The most distinctive feature of the site was a tryptophan, set in a strand between two arginines and near a short helix and the loop that follows it. The target was a single-stranded DNA-binding protein from an unclassified Duganella, and the binder was a 67-residue minibinder. All structures and binding effects here were inferred by computation, not observed.

Target: MSPSINRVTLQGTVALPPRWSRLPGGAMVCHVVLSTEESAYDWNSGRLEPVTVRHRVVIGGASALRLLDTLTPGAVLRVHGCLEYRHWTGRDGVNRTATAVVATAVRLRQAPVPAQPVSGAAPPTLDDPAIAAWLADYDAATARAAITPPRKAFGRSGAGRRVANLVQPR

Starting binder: GKYYLLSYDKDKDEYIMLWLDEKGNAKSKELSKDEFESIRKDDKKFELVRKYKDKNYVRYVLREKKQ

Modelled complex:
Amino acid sequence: MSPSINRVTLQGTVALPPRWSRLPGGAMVCHVVLSTEESAYDWNSGRLEPVTVRHRVVIGGASALRLLDTLTPGAVLRVHGCLEYRHWTGRDGVNRTATAVVATAVRLRQAPVPAQPVSGAAPPTLDDPAIAAWLADYDAATARAAITPPRKAFGRSGAGRRVANLVQPR
Amino acid sequence: GKYYLLSYDKDKDEYIMLWLDEKGNAKSKELSKDEFESIRKDDKKFELVRKYKDKNYVRYVLREKKQ
Repeated sequence: MSPSINRVTLQGTVALPPRWSRLPGGAMVCHVVLSTEESAYDWNSGRLEPVTVRHRVVIGGASALRLLDTLTPGAVLRVHGCLEYRHWTGRDGVNRTATAVVATAVRLRQAPVPAQPVSGAAPPTLDDPAIAAWLADYDAATARAAITPPRKAFGRSGAGRRVANLVQPR
Repeated sequence: GKYYLLSYDKDKDEYIMLWLDEKGNAKSKELSKDEFESIRKDDKKFELVRKYKDKNYVRYVLREKKQ
């Protein structure tokens, strides 16, 4: 029987400062929100309309540390990984689902704007409720369920070679 | 250059340092508050690259200075 396939490739811009969390076993992971600029069909207008989609990406600590000086809002990343779905019941009794791409390979495609305070402009909000809720819910679900390592890394580097798994159990 | 992440989790009152070792493995160490502040303030050994702060965390990205 052929194995199933769960592979995702994204290229997008880091939208918020990365957030780190410690897994129950002590390993560290980094949560990144990537923005992609896409086209969506608007049934009312009959046209493709631009839309920004935000993706939660979980990056292994070692991969994130290799990019530590550039992993900041405005950087463009290429990510290979797989989808993970987490289900839990919140403290309010509501069943919730969160989706993340668990990275197996991460590459910097474009450096961020030079690192300095953005004077006069509000920084990306640390209190964005939707994104903050996603990160908090993911951390809570992860602590409750005990972290299972992602699938083997898949990707290409150079002339069609398979990239070794870069994200392993910590 | 060598980079370090210092992280303070306000809810857990937990101080951590993270880095890559020479083999490329991620390492972490729990620090006392005094150790954390000593490293963070050591302007001779470290350059502050970035500071992140939100309601739950304070984090510093440091780069080790060359002698």

The binder laid its strands across target W20, its neighbors R19 and R22, and the stretch from A62 to T72. Each mutant was made from the best design so far, the parent, and compared with it.

## Mutant 1: R50Y

Binder R50 hydrogen-bonded to the backbone of target D69 and rested against T72. With R50Y, binding was predicted to be far poorer. The mutant had no reliable pose, so its contacts could not be read. A rigid tyrosine probably could not replace arginine's flexible reach to that backbone.

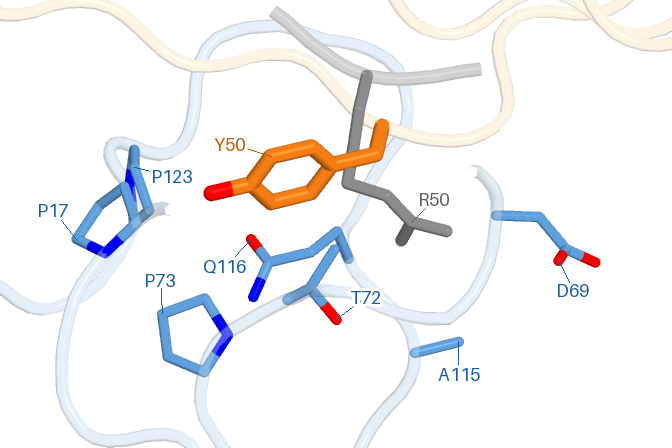
R50Y near target P17, D69 and T72, with the old side chain gray, the new one orange and target residues blue. Only one of the repeated predictions is pictured each time, with dashes for its possible hydrogen bonds; the text follows the consensus of the predictions, so the two can differ.

## Mutant 2: Y3F

Binder Y3 lay against target L68 and D69 and hydrogen-bonded to D69. The predicted outcome of Y3F was a loss of affinity. Phenylalanine touched both residues but lacked the hydrogen bond, which may have been what made a bulky ring acceptable beside an aspartate.

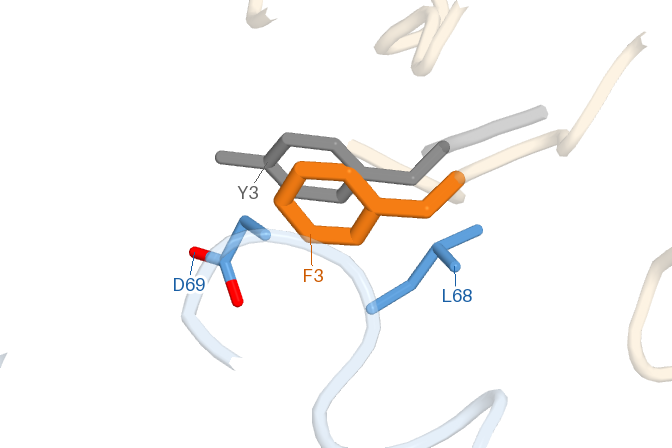
Y3F beside target L68 and D69.

## Mutant 3: Y3L

Y3L replaced the same tyrosine, with its packing on target L68 and hydrogen bond to D69. The modelled effect on binding was an improvement, and this mutant became the parent. Leucine still touched L68 and D69. Elsewhere, binder L5 reached target L68 and binder R63 formed a salt bridge with D69, while binder R59 lost its hydrogen bond to the target W20 backbone. The hydroxyl was thus dispensable, perhaps because a smaller side chain let its neighbors settle closer.

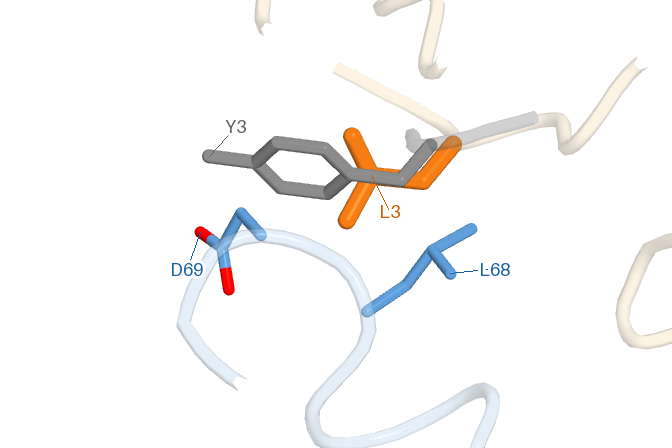
Y3L beside target L68 and D69.

## Mutant 4: L5V

Binder L5 sat against target W20 and L68. Compared with the parent, the binder carrying L5V showed a loss of predicted affinity. Valine kept both contacts, but the pose shifted. Binder L3 left target D69, and new salt bridges joined binder D9 to target R19 and binder K12 to target D139. The shorter side chain may have reached its partners only by pulling the binder out of position.

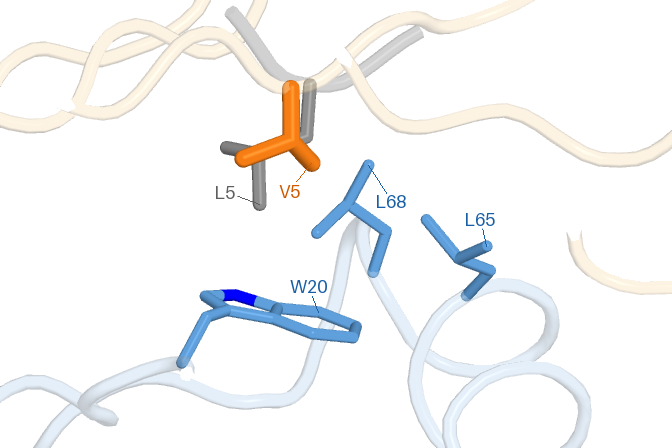
L5V among target W20, L65 and L68.

## Mutant 5: L18E

Binder L18 packed against target W20 and M28. With L18E, binding was expected to be poorer. Glutamate kept M28 and paired with target R22, but it lost W20 and the pose moved, although binder R59 regained its backbone hydrogen bond. A salt bridge apparently did not repay the cost of putting a charge on this hydrophobic patch.

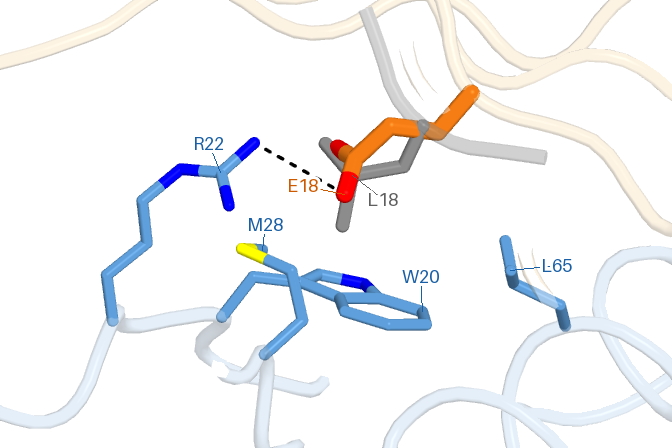
L18E among target W20, R22, M28 and L65.

## Mutant 6: E14N

Binder E14 only grazed target R22 in this parent. The prediction for E14N was essentially no change in affinity, and the parent was kept. Asparagine made no lasting contact with the target, so there had probably been little to lose.

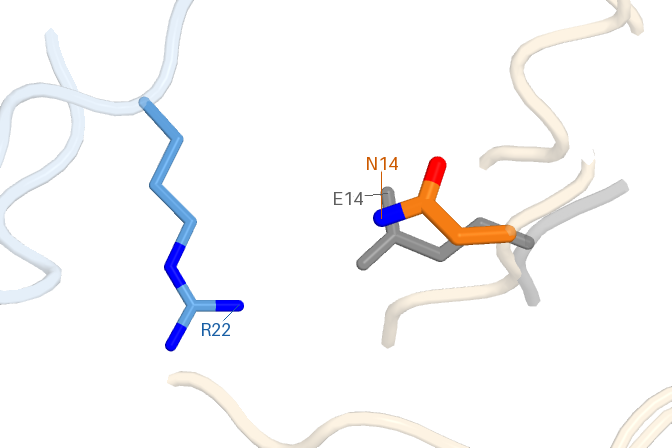
E14N near target R22.

## Mutant 7: R59M

Binder R59 now merely brushed target P18 and W20. The computed effect of R59M on binding was an improvement, and the change was carried forward. Methionine touched those residues just as lightly, but binder Y57 gained a hydrogen bond to the target W20 backbone and binder I16 packed against target R22. Removing a positive charge near the target's arginines may have eased the approach.

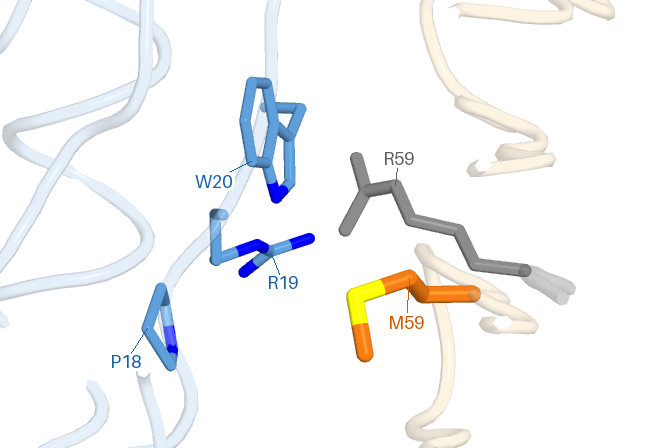
R59M beside target P18, R19 and W20.

## Mutant 8: I16F

Binder I16 rested on target R22 and M28. Relative to the parent, the I16F mutant showed about the same predicted affinity and was not kept. The ring touched only R22, and binder E30 lost its salt bridge to that arginine. Packing an aromatic face on R22 may have offset those losses.

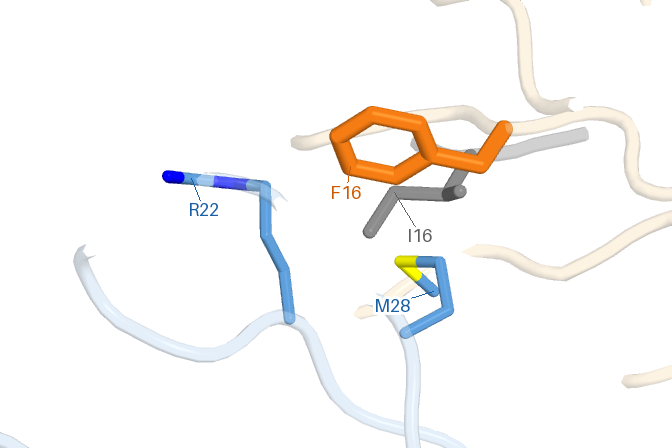
I16F beside target R22 and M28.

## Mutant 9: Y4R

Binder Y4 had only a glancing contact with target L68. With Y4R, binding was predicted to be much poorer. Arginine found no steady partner on the target, and binder L3 lost target D69, but this hardly explained so large a drop. Side chains alternate along a strand, so Y4 probably pointed away from the interface and supported the binder's fold.

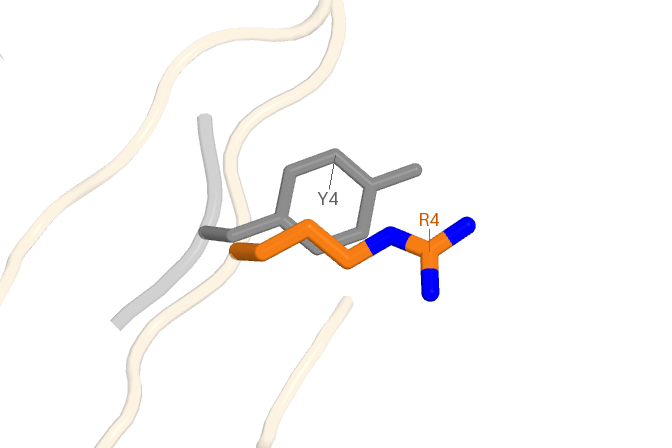
Y4R, with no target residue close enough to be drawn.

## Mutant 10: W19R

Binder W19 scarcely met target L65. The predicted outcome of W19R was a large loss of affinity. Arginine made the same faint contact, so the interface offered no explanation. This tryptophan may have braced the strand that presented binder L18 and L20 to the target.

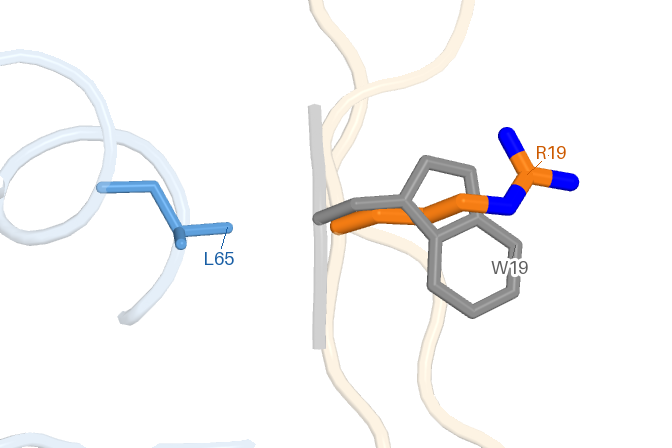
W19R near target L65.

## Mutant 11: Y57F

Binder Y57 lay along target R19 and hydrogen-bonded to the backbone of target W20. The modelled effect of Y57F on binding was a large reduction. Phenylalanine still packed on R19, but the hydrogen bond was gone. Since only the hydroxyl had been removed, that bond was very likely an important anchor.

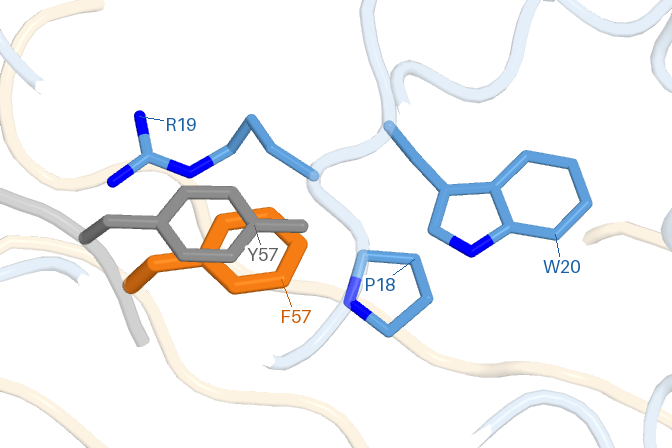
Y57F beside target P18, R19 and W20.

## Mutant 12: A26S

Binder A26 touched A62 in the target helix. Compared with the parent, the binder carrying A26S showed no real change in predicted affinity and was set aside. Serine kept the contact and added none, which suggested that either small residue fitted.

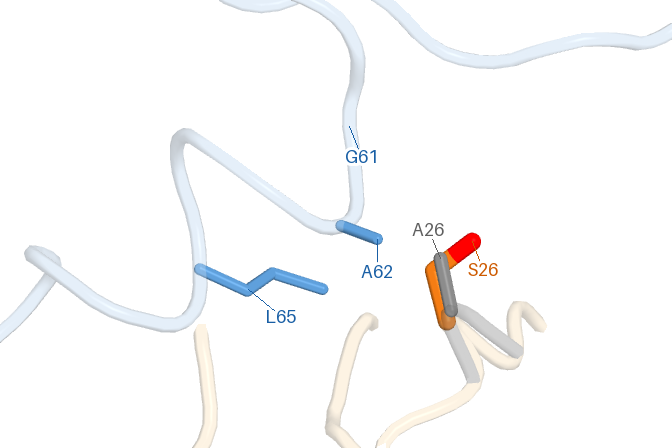
A26S beside target G61, A62 and L65.

## Mutant 13: L5F

Binder L5 still bridged target W20 and L68. With L5F, binding was expected to be far poorer. No dependable pose emerged, plausibly because the ring was too large for the space between those two residues.

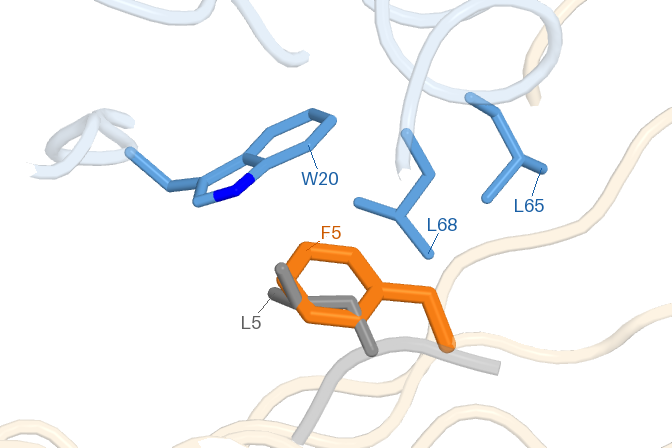
L5F among target W20, L65 and L68.

## Mutant 14: L5N

L5N replaced the same leucine between target W20 and L68. The predicted outcome was a gain of affinity, and this mutant became the parent. Asparagine kept both contacts, while binder A26 picked up target G61 and binder I16 left target R22. Asparagine resembles leucine in length and branching, unlike valine or phenylalanine, so shape seemed to matter more than hydrophobicity. The contacts did not show why it surpassed leucine.

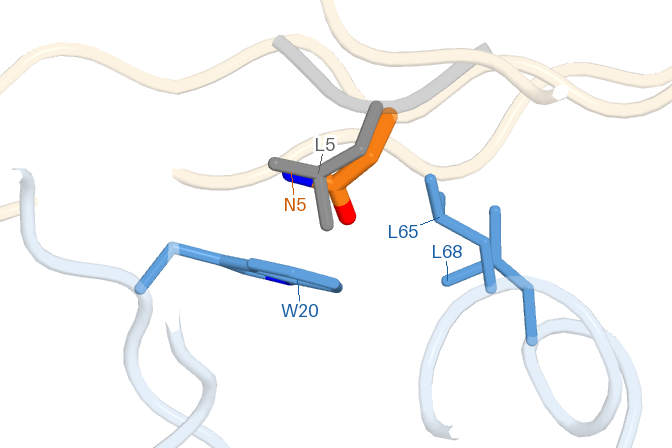
L5N among target W20, L65 and L68.

## Mutant 15: Y52A

Binder Y52 leaned on target P17. The computed effect of Y52A on binding was roughly neutral, and the parent stood. Alanine still touched P17, so the ring apparently contributed little.

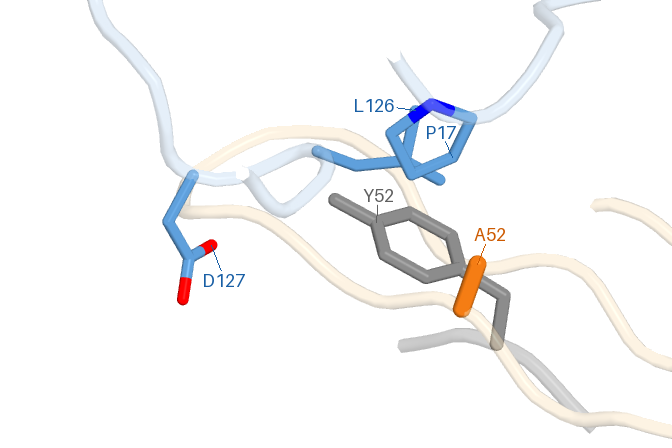
Y52A near target P17, L126 and D127.

## Mutant 16: L18M

Binder L18 now contacted target W20, M28 and L65. Relative to the parent, the L18M mutant showed similar predicted affinity and was not adopted. Methionine kept W20 and M28 but lost L65, while binder I16 regained target R22 and binder S28 met target M28. Unlike glutamate, it preserved the hydrophobic character of the patch, which probably explained the tolerance.

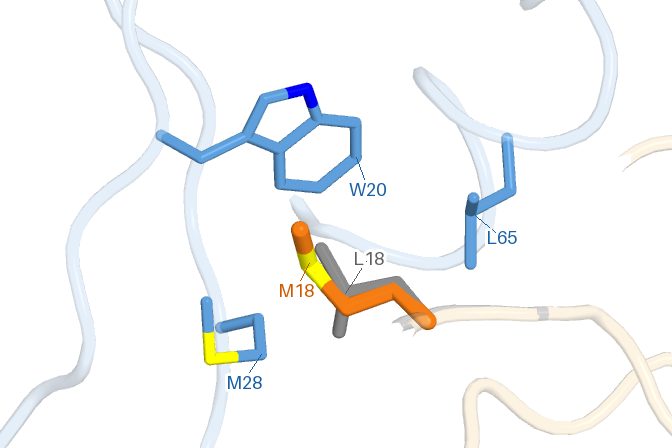
L18M among target W20, M28 and L65, with the old binder laid onto the new pose.

## The final design

The best design was mutant 14, which carried Y3L, R59M and L5N. It was predicted to bind far better than the starting binder, with a confidently modelled interface.

Final binder: GKLYNLSYDKDKDEYIMLWLDEKGNAKSKELSKDEFESIRKDDKKFELVRKYKDKNYVMYVLREKKQ

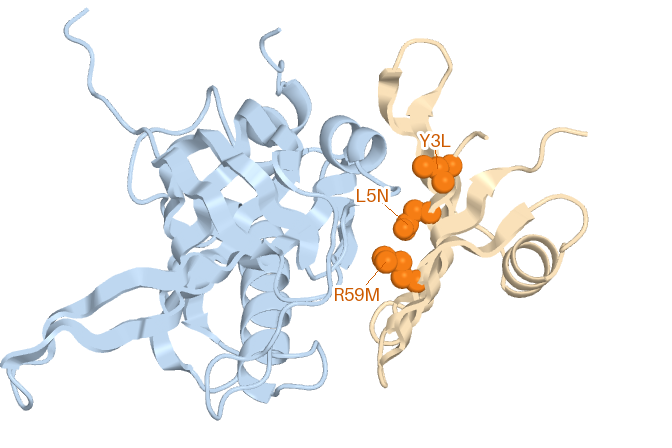
The final complex, with the target pale blue, the binder pale orange and side chains that differ from the start as orange spheres.

## What the target wanted

The predictions favored a binder that held the target's backbone at two places, with Y57 bonding to target W20 and R50 to target L68 and D69. Between them they favored compact side chains around target W20, M28 and L68: leucine at binder position 3, asparagine at 5, and leucine or methionine at 18. Methionine was preferred to arginine at 59. Binder L20 on the target helix and V61 on target L68 completed the packing, though neither was varied. Binder positions 14, 16, 26 and 52 each tolerated the one change tried.

The predictions argued against phenylalanine at binder positions 3, 5 and 57, valine at 5, glutamate at 18 and tyrosine at 50. They also favored keeping binder Y4 and W19, which hardly touched the target yet could not be exchanged for arginine without a large predicted loss.